# Mutating a nanobody against a Streptomyces DUF2690 protein

The target is a DUF2690 domain-containing protein from Streptomyces, and the sequence used may be just one domain of it. The binder is a 126-residue nanobody, numbered sequentially rather than by an antibody scheme. All structures, contacts and outcomes here are computed, not measured.

Target sequence: MHGCTGPGCDGLAPGALGCDRADAVVTLAEHRTEEGRRVQVRYGRDCRALWARASGLRAGDRFALRLPGAPARTAGPVGEEEAAGYLATLMTGVSGPDAAAGATACLLPVHGPEECAPVR

Starting nanobody: QVQLVESGGGLVQAGDSLRLSCAASGRISSRYLMGWFRQALGKEREFVAVINWGGGSTYYTDSVKGRFTISRDNAKNTVYLQMNSLKPEDTAVYYCARTGYDYDGLTVVLGGYSYWGQGTQVTVSS

Modelled complex:
Amino acid sequence: MHGCTGPGCDGLAPGALGCDRADAVVTLAEHRTEEGRRVQVRYGRDCRALWARASGLRAGDRFALRLPGAPARTAGPVGEEEAAGYLATLMTGVSGPDAAAGATACLLPVHGPEECAPVR
Amino acid sequence: QVQLVESGGGLVQAGDSLRLSCAASGRISSRYLMGWFRQALGKEREFVAVINWGGGSTYYTDSVKGRFTISRDNAKNTVYLQMNSLKPEDTAVYYCARTGYDYDGLTVVLGGYSYWGQGTQVTVSS
Repeated sequence: MHGCTGPGCDGLAPGALGCDRADAVVTLAEHRTEEGRRVQVRYGRDCRALWARASGLRAGDRFALRLPGAPARTAGPVGEEEAAGYLATLMTGVSGPDAAAGATACLLPVHGPEECAPVR
Repeated sequence: QVQLVESGGGLVQAGDSLRLSCAASGRISSRYLMGWFRQALGKEREFVAVINWGGGSTYYTDSVKGRFTISRDNAKNTVYLQMNSLKPEDTAVYYCARTGYDYDGLTVVLGGYSYWGQGTQVTVSS
């Protein structure tokens, strides 16, 4: 069950609309830093939407989904409580997994360089 | 200790079919994904197909959709890749891979897989 599809998912949260169920989601890219931060590009097959998911963050960190031709979806800066769990950006709707070519999930730490996981 | 052994590779002509097998040995967890990856000479290892523990969910890279089918036989602890309508660009070493635990969803990411076979060569001549 899901509450949006493609462009109808733009700017909406994946969890609120059932887009992130285990039987519907594929991880298309992932990066883990030496400091234990993790960022992923997630694709919801039922919703036809992309988002970034991150974990292991520190207070003040941000992370983003970037897709050519679409607005960046940035989350954060994260608070101390939020940093302990998994966090997601809002979604960008797509026509299908082929449209994820060029999508990138990036960690934007409060200190240090940006590190990114591009979909290949 | 989990060991994965691929077989079924060979030299074929464009348009032919092959079936690859991946036999798993050792203790098998009910909470894993099985995938096929391939590496052409001079290129990075790339995702081909994945199947979840229950066998009900599969995902394929675009270039093989409609031509390749991943399946599993739980009684034999074996995963298969049926490769139809082979093309020269399918030439590669094919690797079977397994995650260590049930993944939240499927994954195409190489780093999500903990156990790897030694690979089997598939060569498709034009």

The site centres on the target strand from Val25 to Glu30, with target Arg42, Arg45 and Arg53 nearby. In the starting design, CDR3 residues Leu106 and Val108 pair with this strand backbone to backbone, Val109 packs on it, and Tyr103 hydrogen-bonds to target Glu30. Binder Asp104 forms salt bridges with Arg42 and Arg53, while Thr58 and Tyr59 of CDR2 meet Arg45. Each mutant is made from and compared with the incumbent, the best design so far.

## D104T and V109I

The D104T, V109I mutant is far inferior to the starting design by the score. Binder Asp104 pairs with target Arg42 and Arg53, and Val109 packs on target Thr27, Ala29 and Glu30, but the mutant cannot be placed with confidence. Threonine lacks the charge that suits two arginines, a plausible cause, though the bulkier isoleucine may also contribute.

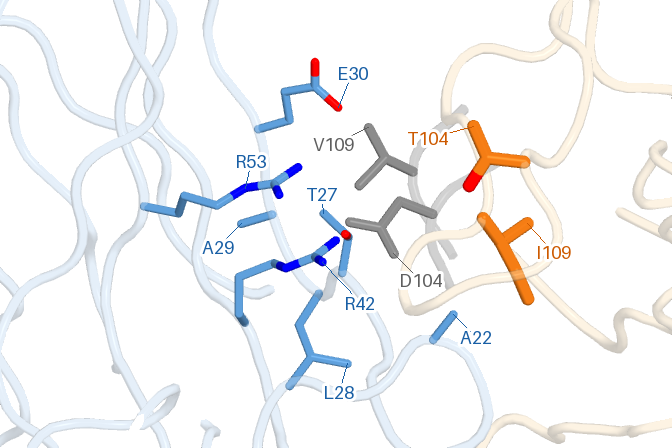
D104T and V109I laid onto the earlier pose near target Arg42, Arg53 and Thr27 to Glu30, with old side chains gray, new ones orange and target residues blue. These views use one predicted model apiece and draw its polar contacts as dashes; the text goes by what most predictions agree on, which may be fewer bonds.

## Y32S and G112S

With Y32S and G112S, the design is superior by the score and becomes the incumbent. Binder position 32, in CDR1, makes no lasting target contact before or after. Ser112 supplies a hydroxyl that glycine lacks and hydrogen-bonds to target Glu30, while binder Tyr103 gains a hydrogen bond to target Thr27. These bonds may help, but neither mutation is tested alone.

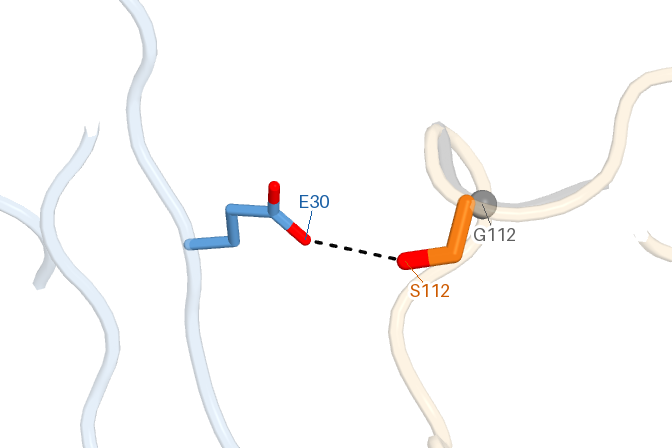
G112S beside target Glu30.

## S57K and L106V

S57K with L106V is far inferior by the score, and no reliable pose emerges. In the incumbent, CDR2 residue Ser57 only grazes target Asp23, whereas Leu106 packs on target Val26 and shares backbone hydrogen bonds with Val25 and Thr27. The shorter valine may pack less well, and a lysine within possible reach of Asp23 does not rescue the pair.

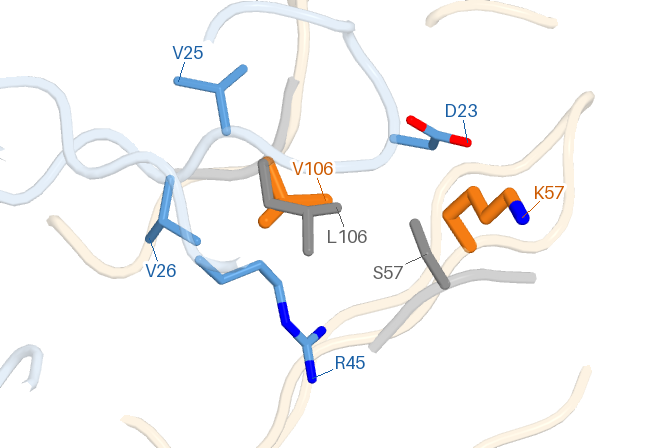
S57K and L106V near target Asp23, Val25, Val26 and Arg45.

## Y59T and V109L

Y59T and V109L leave the design far inferior by the score, with its placement uncertain. Binder Tyr59 lies against target Val26 and Arg45, a surface that threonine is probably too small to cover. Leucine also alters the shape that Val109 presents to target Thr27, Ala29 and Glu30, so either change could be responsible.

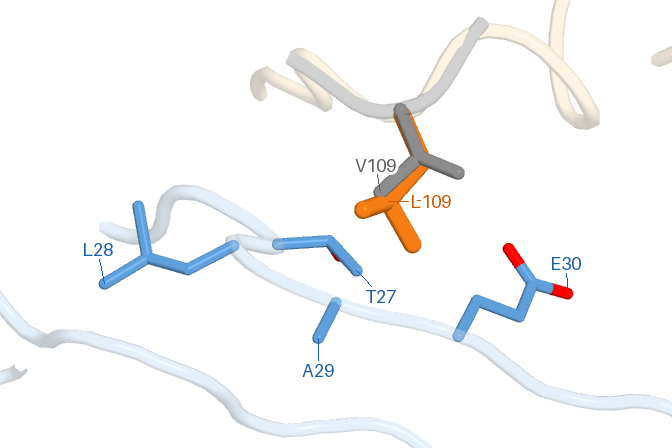
V109L laid onto the earlier pose beside target Thr27 to Glu30.

## S57T and V108A

The mutant carrying S57T and V108A is far inferior by the score and has no dependable pose. Binder Ser57 has little contact to lose, but Val108 packs on target Leu28 and bonds to the Thr27 backbone. Alanine offers less hydrophobic surface and favors strand geometry less, making it the likelier cause.

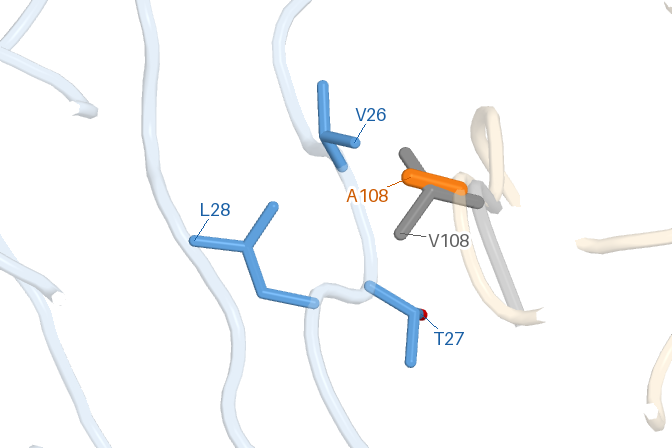
V108A beside target Val26, Thr27 and Leu28.

## T107S and L110V

T107S and L110V yield a design that is superior by the score, and both are carried forward. Binder position 107 brushes target Val26 and Thr27 as either residue, and position 110 has no steady contact. Elsewhere, framework Glu44 gains a salt bridge with target Arg120, and binder Val109 loses its packing on Glu30. The smaller CDR3 side chains may let the nanobody settle differently, but their own contacts do not explain the gain.

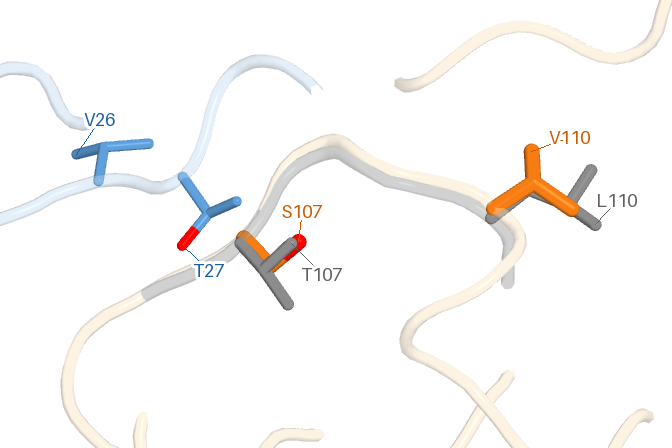
T107S and L110V, with target Val26 and Thr27.

## Y103E and V109L

By the score, Y103E with V109L is far inferior, and the pose shifts. Binder Tyr103 gives up its bond to target Thr27, and Leu109 makes none of valine's contacts with Thr27, Leu28 and Ala29. The binder also loses Tyr59's packing on target Arg45, Asp104's backbone bond to Arg42 and Ser112's bond to Glu30. Leucine may fit the strand poorly, or Glu30 may repel the new glutamate.

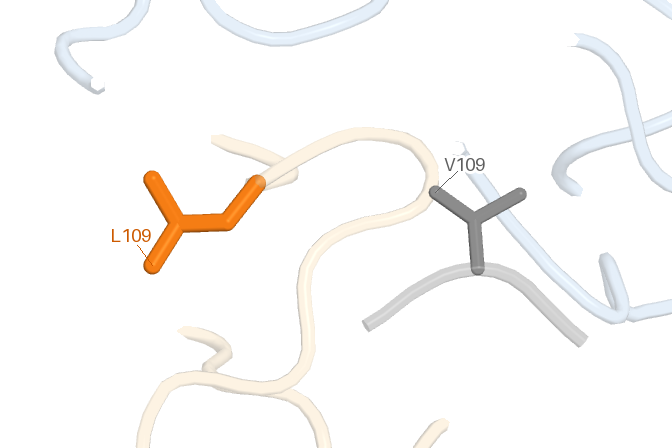
V109L with the old binder laid onto the new pose, where no target residue is close enough to be drawn.

## S57L and S107H

Combining S57L and S107H gives a mutant far inferior by the score. Both binder positions go from glancing contact to packing, Leu57 on target Asp23 and His107 on Thr27. However, binder Tyr103 and Ser112 lose their hydrogen bonds, and Val109 comes off target Leu28. The added bulk may disturb CDR3, and leucine is a poor partner for a carboxylate.

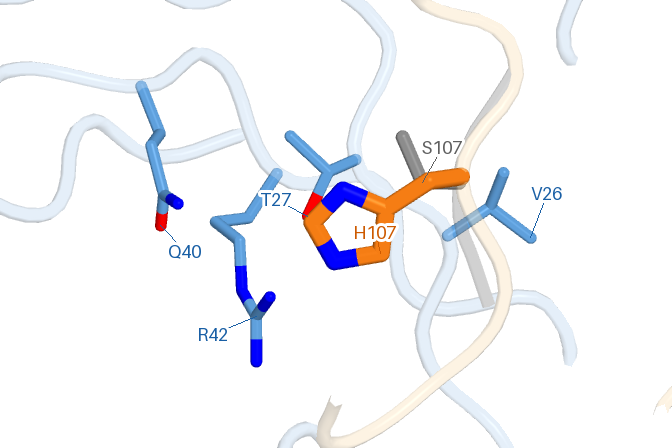
S107H near target Val26, Thr27, Gln40 and Arg42.

## Y103I and S107K

The Y103I, S107K mutant proves far inferior by the score, without a credible pose. Isoleucine cannot reproduce the hydrogen bond from binder Tyr103 to target Thr27. Lysine replaces a small residue that skims target Val26 and Thr27, and its length and positive charge may be unwelcome near target Arg42.

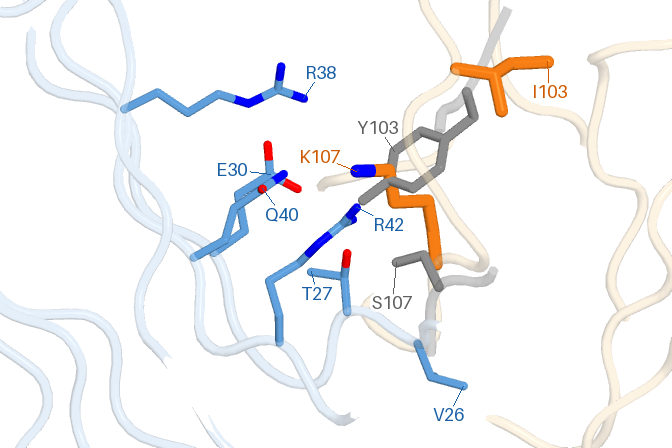
Y103I and S107K laid onto the earlier pose near target Thr27, Glu30, Arg38 and Arg42.

## G105Y and S112K

G105Y plus S112K is far inferior by the score, and its binding mode is unresolved. Binder Gly105 lightly touches target Ala22 and Val25, just before the paired stretch of CDR3, where a ring may not fit. Lysine could in principle pair with target Glu30, as Ser112 does through its hydroxyl, but no benefit is evident in this combination.

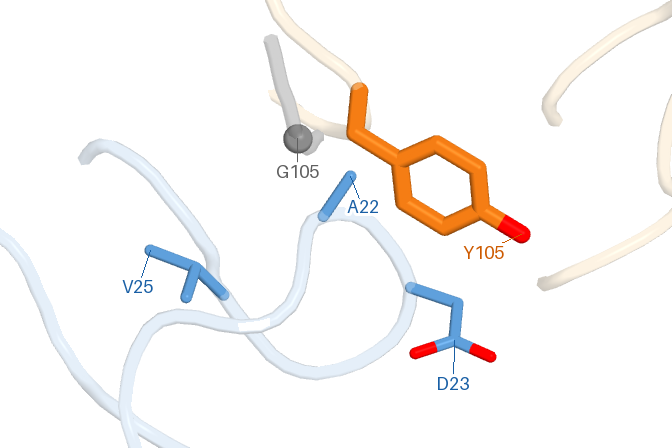
G105Y near target Ala22, Asp23 and Val25.

## Y59Q and G105W

With Y59Q and G105W, the design is far inferior by the score and cannot be reliably positioned. Glutamine removes the binder ring that covers target Val26 and Arg45. Tryptophan, like tyrosine before it, puts bulk near target Ala22 and Val25, where the loop may need glycine's small size or flexibility.

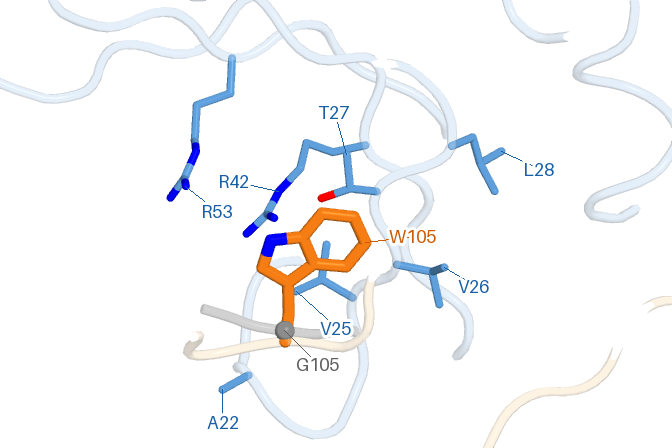
G105W laid onto the earlier pose near target Ala22, Val25, Arg42 and Arg53.

## S57L and L106Y

S57L and L106Y make a mutant that is far inferior by the score. Binder Tyr106 keeps the backbone bonds to target Val25 and Thr27 and the packing on Val26, and both it and Leu57 now pack on target Asp23. The contacts give no clear reason for the decline, although both S57L mutants cover this carboxylate with a nonpolar group, which may be costly.

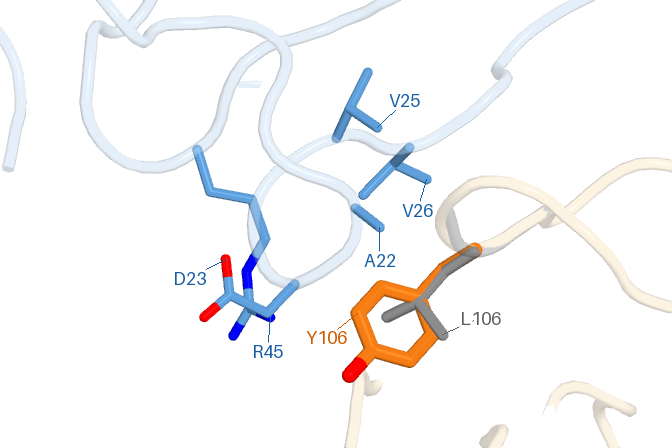
L106Y near target Ala22, Asp23, Val25, Val26 and Arg45.

## Y59E and L106I

The pairing of Y59E and L106I is far inferior by the score and yields no trustworthy pose. Binder Tyr59 and Leu106 both pack on target Val26, so this patch is altered twice. Glutamate might attract target Arg45 but lacks the ring's flat surface, and isoleucine branches closer to the backbone than leucine does.

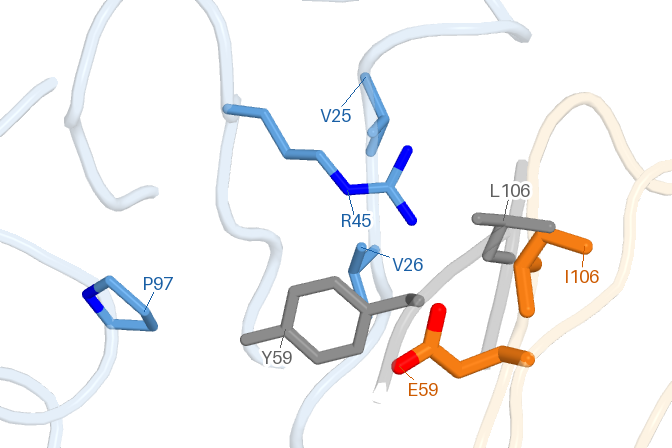
Y59E and L106I near target Val25, Val26, Arg45 and Pro97.

## Y103S and S107T

Y103S with S107T comes out far inferior by the score, in a shifted pose. Binder position 103 loses its bond to target Thr27, and position 107 its light contact with the strand. The salt bridge from binder Glu44 to target Arg120 and Val109's packing on target Leu28 also disappear. Threonine is accommodated at 107 in earlier incumbents, so its size alone is an unlikely explanation.

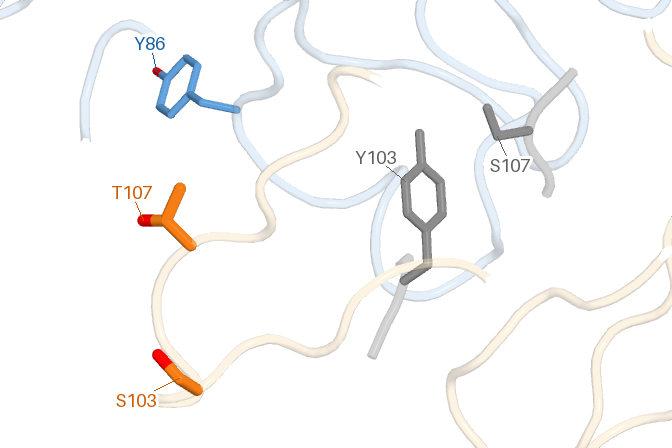
Y103S and S107T with the old binder laid onto the new pose, near target Tyr86.

## Y59G and V108L

The Y59G, V108L mutant is far inferior by the score, and its pose is uncertain. Glycine removes the whole binder side chain that rests on target Val26 and Arg45. Leucine lengthens the one that packs on target Leu28 and, like alanine, lacks valine's strand-favoring branch next to the backbone.

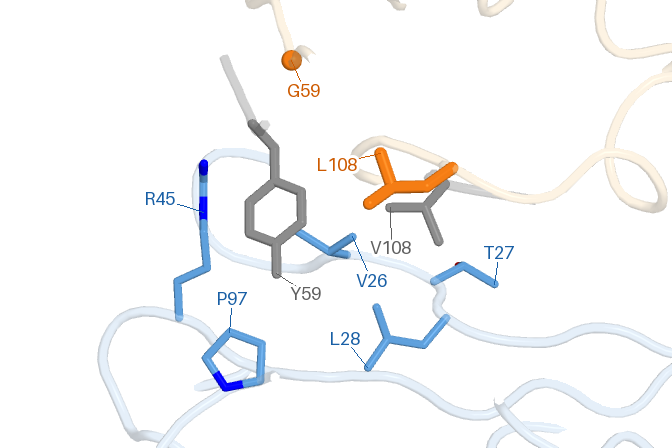
Y59G and V108L near target Val26, Thr27, Leu28, Arg45 and Pro97.

## T58Y and L106D

T58Y and L106D together are far inferior by the score, with no convincing placement. Binder Thr58 bonds to target Arg45 through its backbone, which tyrosine could also do. Aspartate in place of Leu106 would set a charge against hydrophobic target Val26, and is the more probable cause.

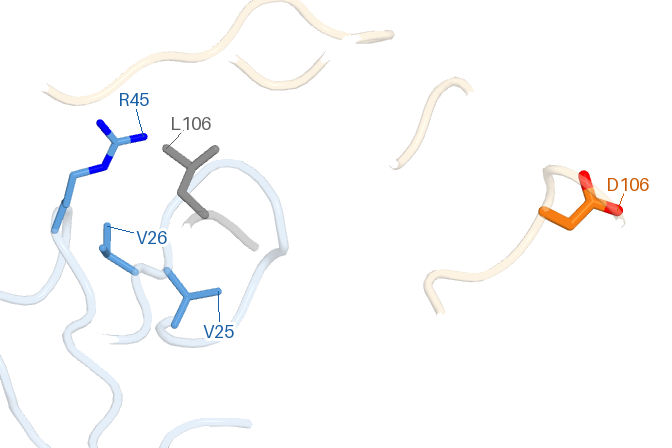
L106D laid onto the earlier pose near target Val25, Val26 and Arg45.

## Y103S and S112T

With Y103S and S112T, the mutant is superior by the score and replaces the incumbent. Binder positions 103 and 112 lose their hydrogen bonds to target Thr27 and Glu30, and Val109 stops packing on target Leu28. These contacts do not explain the gain, but they suggest that both bonds are dispensable. Y103S also appears in a far inferior mutant with S107T, so its effect seems to depend on the accompanying mutation.

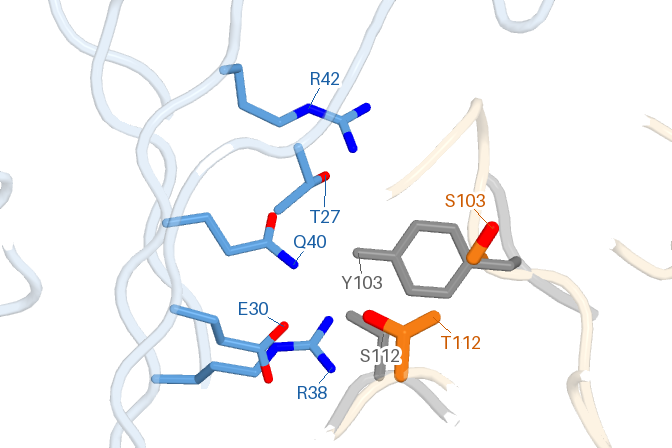
Y103S and S112T near target Thr27, Glu30, Arg38, Gln40 and Arg42.

## The final design

The best design carries Y32S, Y103S, T107S, L110V and G112T. It is far superior to the start by the score, and its interface is predicted with confidence.

Final nanobody: QVQLVESGGGLVQAGDSLRLSCAASGRISSRSLMGWFRQALGKEREFVAVINWGGGSTYYTDSVKGRFTISRDNAKNTVYLQMNSLKPEDTAVYYCARTGYDSDGLSVVVGTYSYWGQGTQVTVSS

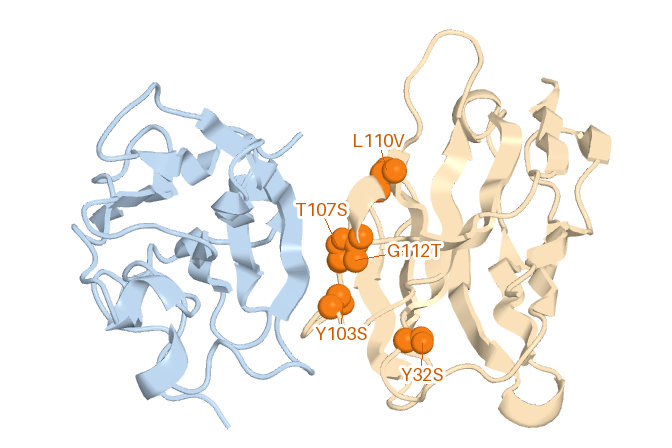
The final complex, with the target pale blue, the binder pale orange and side chains that differ from the start as orange spheres.

## What the target wants from a binder

The predictions favor a CDR3 that pairs with the target strand at Val25 and Thr27 and covers it with closely fitting aliphatic side chains: Leu106 on target Val26, Val108 on Leu28, and Val109 on Thr27, Ala29 and Glu30. They also favor acidic residues facing the target's arginines, with binder Asp104 at Arg42 and Arg53 and Glu44 at Arg120. In CDR2, the Thr58 backbone bonds to target Arg45, and the Tyr59 ring covers target Val26, Arg45 and Pro97. Binder Asp62 remains near the like-charged target Asp98, and no mutant tests it.

The computed gains come from positions outside this core, with small residues ending up at binder positions 32, 103, 107, 110 and 112. The predictions argue against bulk at binder positions 57, 105 and 107, against removing the Tyr59 ring or the Asp104 charge, and against even conservative swaps at 106, 108 and 109. Because every mutant carries two changes, these preferences are inferred from pairs and not established for single residues.